Minibinder mutations against a bacterial plasmid stabilization system protein

Target sequence: MYKIEVTKAFQEDIGRLDRKVARLVLDKAEWIAEHPEAARFPLRHMPEDLRGLHKYRAGDYRMFFWIAHERQHMVLYRVLHRSEAYRQLGL

Starting binder, 85 residues: MSKKAIRLIKKLIKFLIKALKKGKITPKQARILLAKVMAGTKESLKDFFYLIKKIFHEQQDDPEIEEHQDDVQDLQEIFYRDVAQ

Modelled complex:
Amino acid sequence: MYKIEVTKAFQEDIGRLDRKVARLVLDKAEWIAEHPEAARFPLRHMPEDLRGLHKYRAGDYRMFFWIAHERQHMVLYRVLHRSEAYRQLGL
Amino acid sequence: MSKKAIRLIKKLIKFLIKALKKGKITPKQARILLAKVMAGTKESLKDFFYLIKKIFHEQQDDPEIEEHQDDVQDLQEIFYRDVAQ
């Protein structure tokens, strides 16, 4: 299982979610950490500061994260409603 | 295999046939993907998930392709949950 790290932005995002949604998001993150091969294809056409970013669906929300395979780490960046993801990240 | 997994496989088979008819995937790609998903073994489904996600990545801007990304995600989660006992 990859080690899960979180950014401050992710902590703020998840703190705004309903408890059930937050649990779903964290369950999905754990699933990816147990099966990191499921995150093989990062998003295309990202700006340099978001290079390598992955997207994963959790209900109406999208979880964004990096995978550092060489260190066996997963870094949770943001969790946004699908409509917010377009507005804030241009996705 | 659960009822939900069977429904997702059927939906993905219909998608692959439609994608082939529209020229979104080649006949070779369709043949390989259909064979992998229909065989339904642990090894064949792992190959299917890799290959279909590679195609989705290459065609990320196509809305018809993106609609089925959720179906593949759901199926993969069911598959790994059933195997990862």

The site on the target, a bacterial plasmid stabilization system protein, included a loop carrying R40, F41, P42, L43, R44 and H45, a strand carrying K55, Y56 and R57, and a nearby surface formed by K28, W31, H35, E37 and A38. The starting binder laid helix 3 and the loop after it along the target loop, while helix 4 covered the rest. All structures were predicted, and effects on binding were inferred from computed assessments of their interfaces, not from measurements. Each variant was compared with the parent sequence, meaning the best design up to that point.

K53G removed a helix 3 side chain that lay against target F41 and hydrogen bonded to the backbone of target A38. Predicted binding was essentially unchanged. Glycine lost the hydrogen bond and only grazed F41, suggesting that the lysine contributed little overall. The parent sequence was kept.

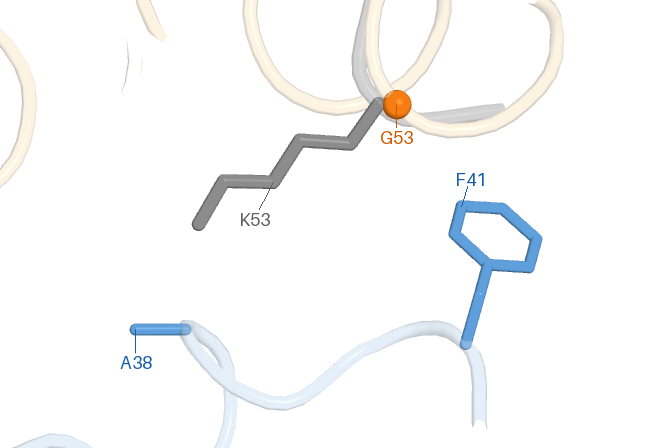
K53G near target A38 and F41, with the old side chain in gray, the new residue in orange and target residues in blue. Each close-up shows one of several predicted models, with close polar atoms joined by dashes; the discussion ignores those that don't recur across predictions.

Q73F replaced a helix 4 glutamine that rested on target Y56 and R57 and hydrogen bonded to the R57 backbone. The variant was expected to be a much weaker binder, and it could not be placed on the target with confidence. A phenyl ring cannot make that hydrogen bond and may have been too bulky to sit beside the strand.

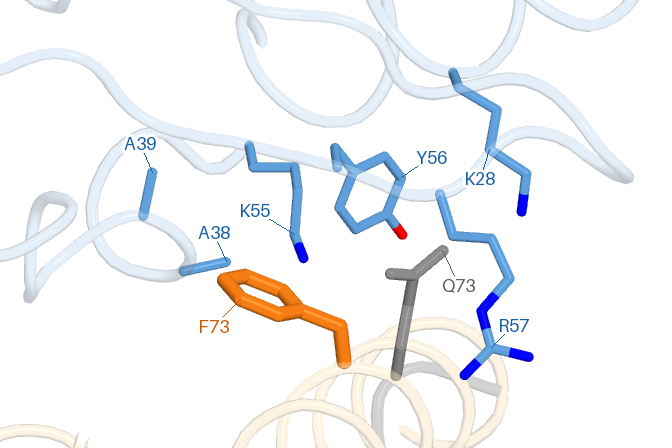
Q73F with target K28, A38, A39, K55, Y56 and R57.

Q60K changed the binder loop, where glutamine contacted target R44 and hydrogen bonded to its backbone. Predicted binding was weaker. The lysine only brushed R44 and H45. Losing the amide's hydrogen bond was a likely cause, and a positive charge beside an arginine may have added to the cost.

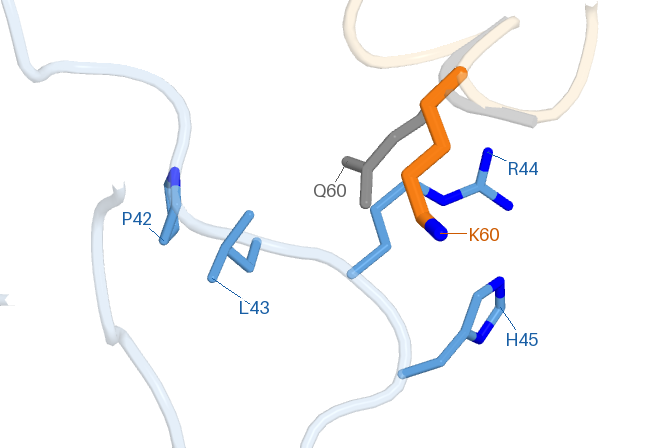
Q60K with target P42, L43, R44 and H45.

In H57N, the residue replaced was a helix 3 histidine that touched target F41 and R44 and hydrogen bonded to the backbone of target P42. Predicted binding was stronger. Asparagine retained all of these contacts, and binder Y80 gained packing against target E37. The smaller polar side chain may have fitted the target loop more comfortably. This variant became the parent sequence.

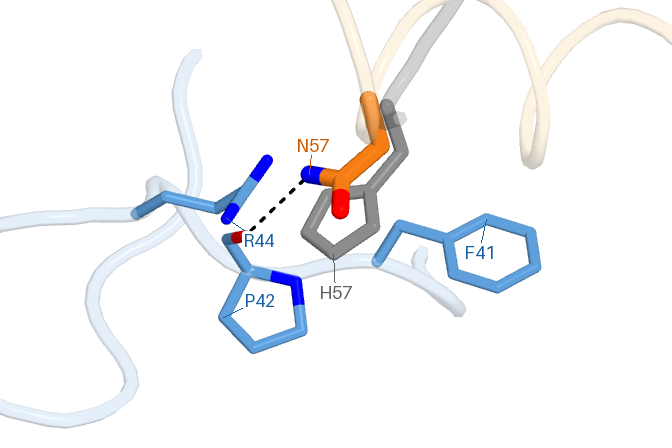
H57N with target F41, P42 and R44.

Q60H returned to the loop glutamine, which now lay against target L43 and R44 and still bonded to the R44 backbone. This variant was expected to be a weaker binder. Histidine made only a glancing contact with target H45, and binder N57 lost its hydrogen bond to target P42. As with lysine, the replacement apparently could not reproduce the way glutamine's amide reached the target backbone.

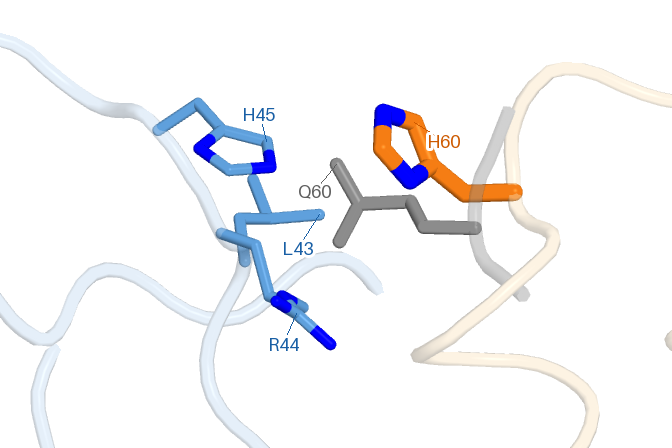
Q60H with target L43, R44 and H45.

F56L altered a helix 3 residue that had no persistent contact with the target. Predicted binding became stronger. Leucine also stayed clear of the target, but binder E66 gained a salt bridge to target R62, while binder N57 lost its hydrogen bond to target P42. The effect was presumably indirect, perhaps a change in how the binder's helices packed together. F56L was carried forward, making the parent sequence H57N+F56L.

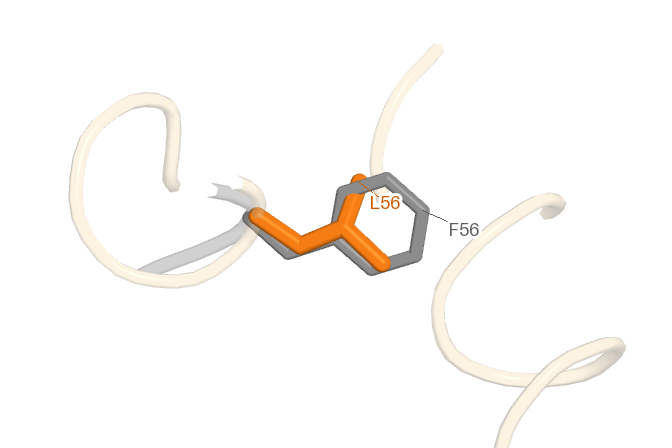
F56L, with no target residue close enough to be drawn.

N57Y put a large aromatic side chain in place of the binder asparagine that touched target F41 and R44. Predicted binding was weaker. Tyrosine touched both residues too and added a hydrogen bond from its own backbone to R44. The contacts did not explain the decline, although it fitted the idea that this position favored a small polar residue.

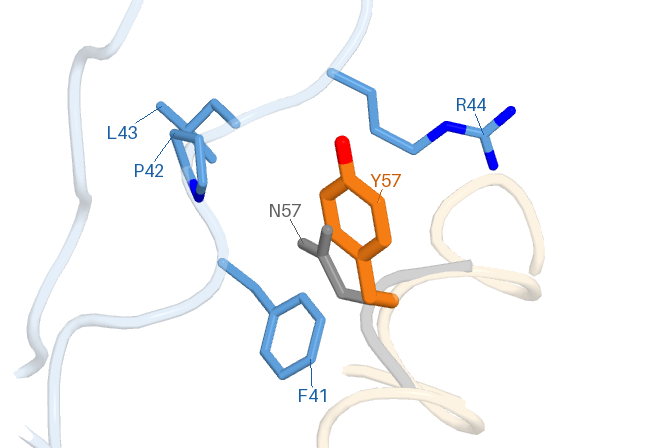
N57Y with target F41, P42, L43 and R44.

K54S shortened a helix 3 lysine that leaned on target F41. The result was expected to be a weaker binder. Serine still reached F41, but it probably covered less of the ring than the long hydrocarbon portion of lysine had. Serine also tends to favor helices less than lysine does.

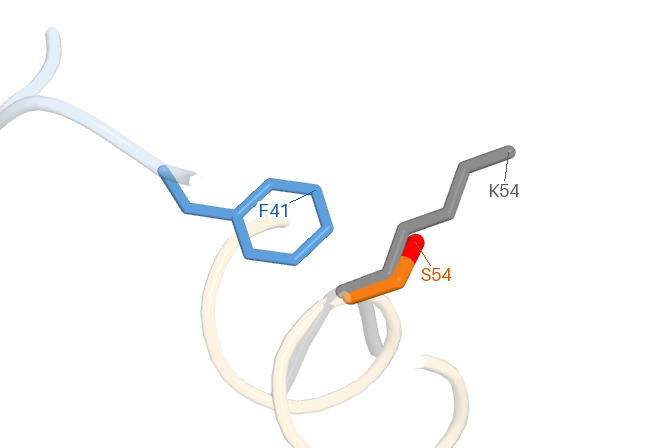
K54S with target F41.

N57L exchanged the binder asparagine beside target F41 and R44 for a nonpolar residue of similar size. Predicted binding was much weaker. Leucine kept both contacts and binder Q76 picked up target A38, but the backbone of binder E58 lost its hydrogen bond to R44. Since even a modestly sized hydrophobic residue fared poorly, polarity seemed to matter next to the exposed backbone of the target loop.

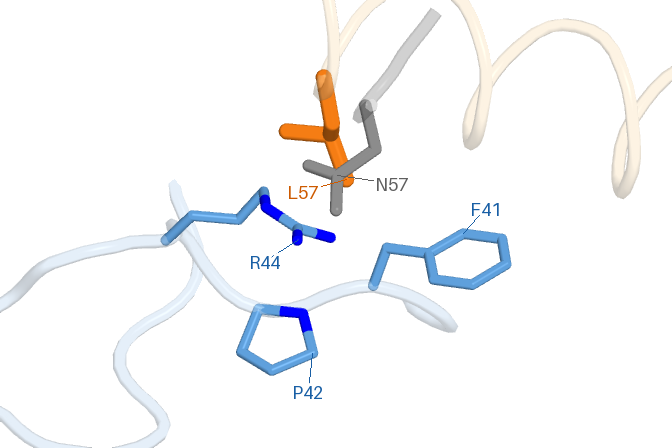
N57L with target F41, P42 and R44.

Q73L replaced the glutamine that contacted target Y56 and R57 and bonded to the R57 backbone. Predicted binding was weaker. The binder shifted on the target, with leucine settling against target W31, A38 and Y56 and bonding to Y56 through its backbone. Binder E66 and D70 engaged target K55, and binder Q60 gained a hydrogen bond to target R44. However, binder Y50 and K54 came off target F41, and binder E58 lost its bond to R44. Together with Q73F, this suggested that the glutamine's hydrogen bond helped hold the binder in register.

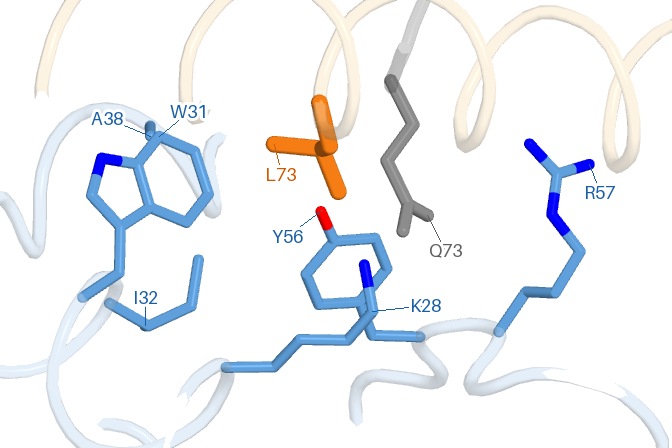
Q73L with target K28, W31, I32, A38, Y56 and R57.

D74E added one methylene group to a helix 4 aspartate that formed a salt bridge with target R57. The variant was expected to be a much weaker binder. Although it carried the same charge, glutamate made no lasting contact with the target. The salt bridge apparently depended on where the shorter side chain placed its carboxylate.

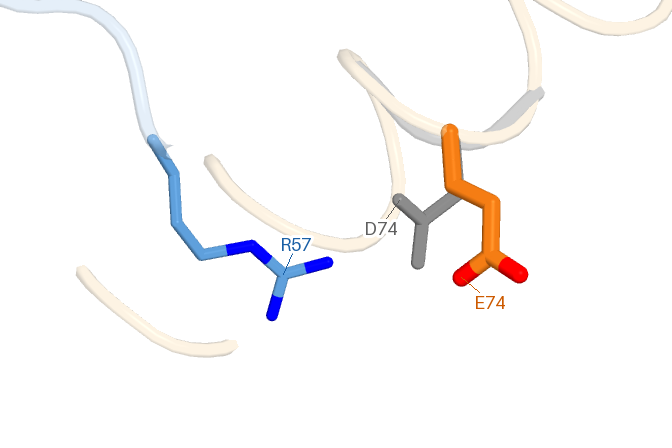
D74E with target R57.

Y80S removed the helix 4 aromatic ring that lay against target W31, H35 and E37, along with the hydroxyl that bonded to E37. Predicted binding was much weaker. Serine touched and hydrogen bonded to W31, and binder E66 gained a salt bridge to target K55, but the contacts with H35 and E37 disappeared. A small polar residue probably could not replace tyrosine's broad coverage of this patch.

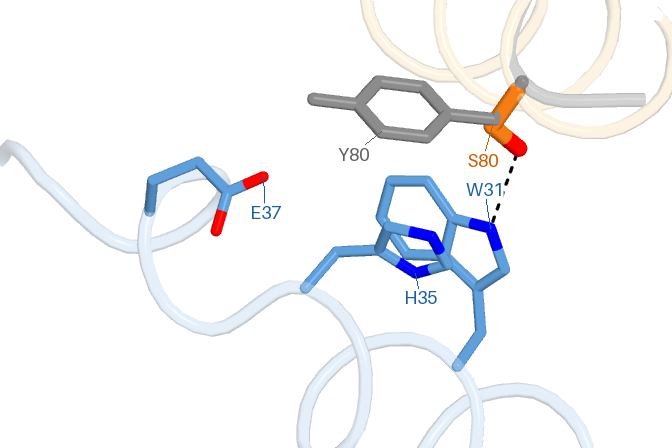
Y80S with target W31, H35 and E37.

E77M replaced a helix 4 glutamate that formed a salt bridge with target K28, hydrogen bonded to target Y56 and rested on target W31. This was expected to be a much weaker binder, and no reliable bound arrangement emerged. Methionine could in principle pack on tryptophan, but it lacks the carboxylate that served both polar partners, which was the likely problem.

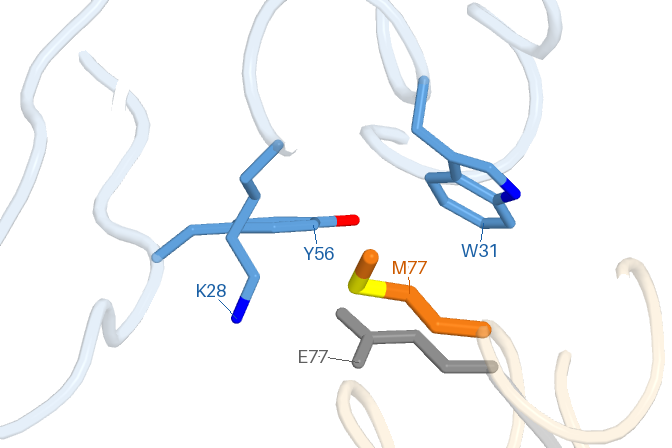
E77M with target K28, W31 and Y56.

D74Q substituted a longer, neutral amide for the aspartate paired with target R57. Predicted binding was much weaker. Glutamine made no consistent target contact, and binder D70 also lost its salt bridge to R57. New salt bridges from binder E66 to target K55 and R57, and a hydrogen bond from binder Q69 to R57, apparently did not compensate. With both longer residues losing contact, aspartate's length seemed important whatever the role of its charge.

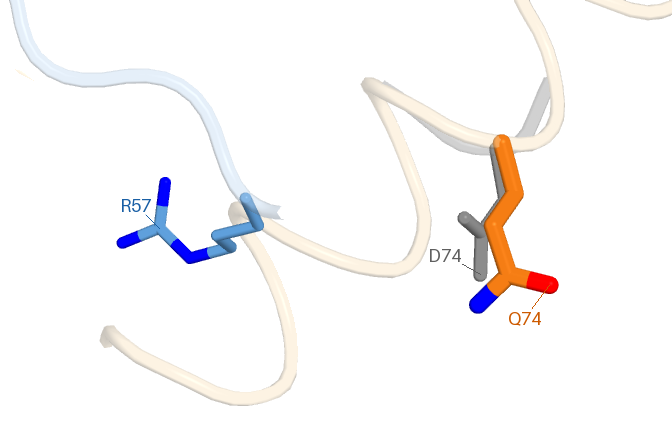
D74Q with target R57.

Q69E added a negative charge at a helix 4 position with no regular target contact. Predicted binding stayed about the same. The glutamate only skimmed target K55, probably too loosely for the opposite charges to help, and the mutation was not retained.

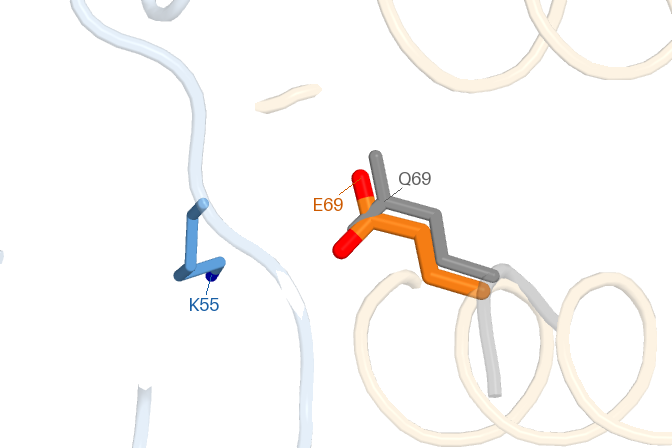
Q69E with target K55.

N57M placed a flexible, nonpolar side chain where the binder asparagine met target F41 and R44. The variant was expected to be a much weaker binder. Methionine touched the same two residues, and binder Q76 gained a contact with target A38, so the contacts alone did not account for the drop. Across this position, asparagine outperformed histidine and tyrosine, and the two nonpolar residues suffered the largest losses, pointing to a preference for a compact polar group.

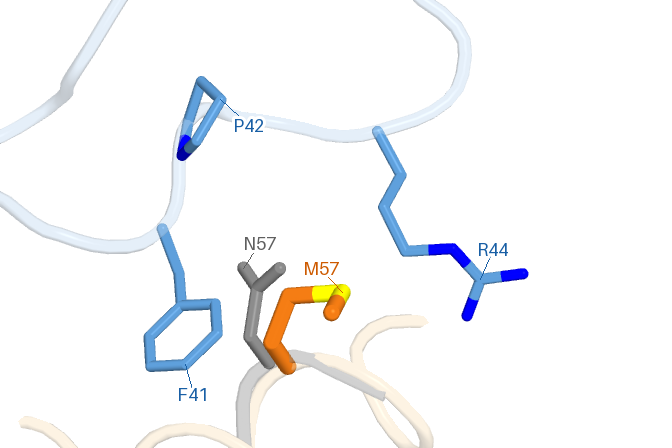
N57M with target F41, P42 and R44.

K53Q revisited the lysine that touched target F41 and bonded to the backbone of target A38. Predicted binding was comparable to that of the parent sequence, which was kept. Glutamine stayed on F41 and bonded to target R40 instead, while binder Q76 moved from target W31 to A38. Like K53G, this implied a tolerant position.

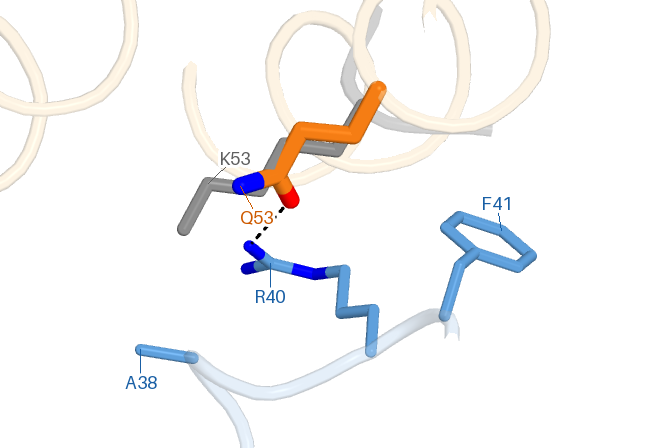
K53Q with target A38, R40 and F41.

L75R introduced a positive charge at a helix 4 position that made no sustained contact with the target. Predicted binding was much stronger. Arginine made none either, but binder N57 regained its hydrogen bond to the target P42 backbone and binder E66 gained a salt bridge to target K55. Binder E58 lost its backbone bond to target R44. The arginine may have steadied helix 4 among its acidic neighbors, though the contacts did not establish a mechanism. This variant became the parent sequence.

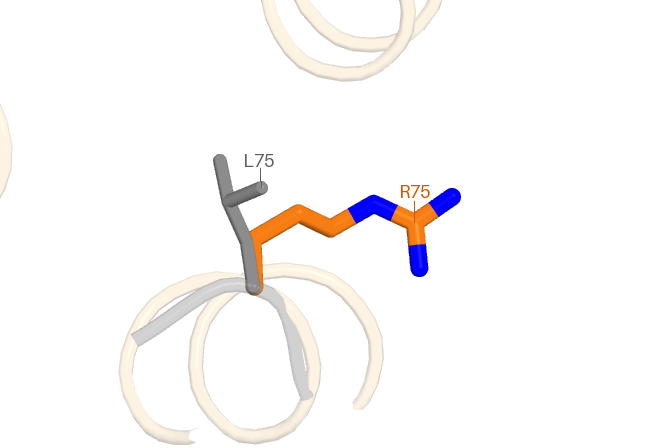
L75R, with no target residue close enough to be drawn.

I9M changed a helix 1 residue that had no stable contact with the target. Predicted binding was little changed. Methionine likewise stayed out of the interface, so this conservative swap probably left the binding face undisturbed. It was not carried forward.

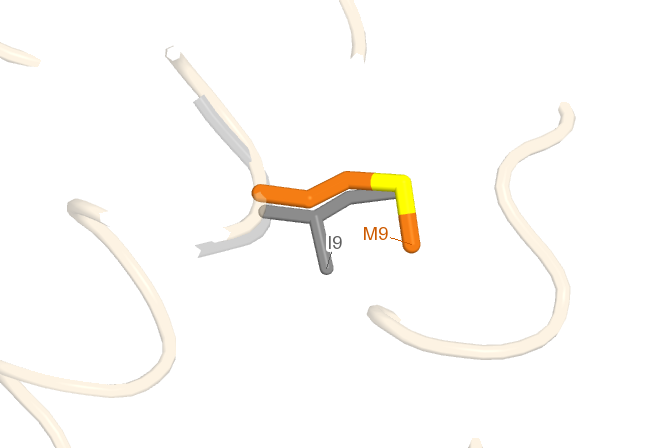
I9M, with no target residue close enough to be drawn.

The best design overall was H57N+F56L+L75R. It had a confidently modelled interface and was expected to be a much stronger binder than the starting design.

Final sequence: MSKKAIRLIKKLIKFLIKALKKGKITPKQARILLAKVMAGTKESLKDFFYLIKKILNEQQDDPEIEEHQDDVQDRQEIFYRDVAQ

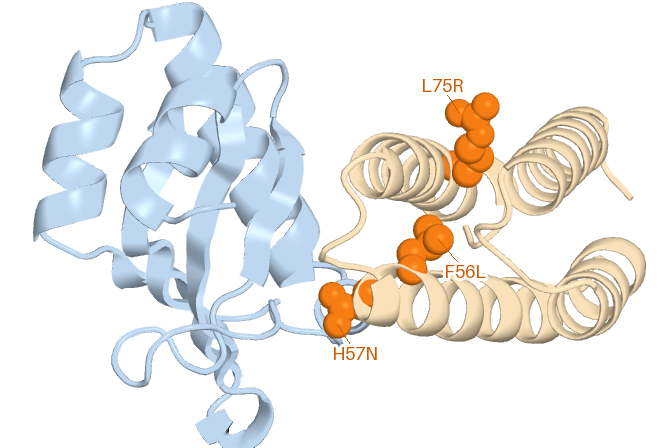
The final complex, with the target in pale blue, the binder in pale orange and side chains that differ from the start as orange spheres.

Along the target loop, the predictions favored a small polar asparagine at binder position 57, bonding to the P42 backbone, and glutamine at 60, bonding to the R44 backbone. Binder Y50, K53 and K54 covered target F41. Lysine did better than serine at 54, whereas 53 tolerated both glycine and glutamine, and 50 was not tested.

On helix 4, the predictions favored glutamine at 73 for the target R57 backbone, the short aspartate at 74 for the R57 side chain, glutamate at 77 for target K28 and Y56, and tyrosine at 80 for target W31, H35 and E37. Binder E66 and D70 supplied further salt bridges to this basic surface, though neither was mutated. Away from direct contact, leucine at 56 and arginine at 75 improved predicted binding. The changes to avoid were nonpolar residues at 57, 73 or 77, tyrosine at 57, lysine or histidine at 60, longer side chains at 74, and serine at 54 or 80.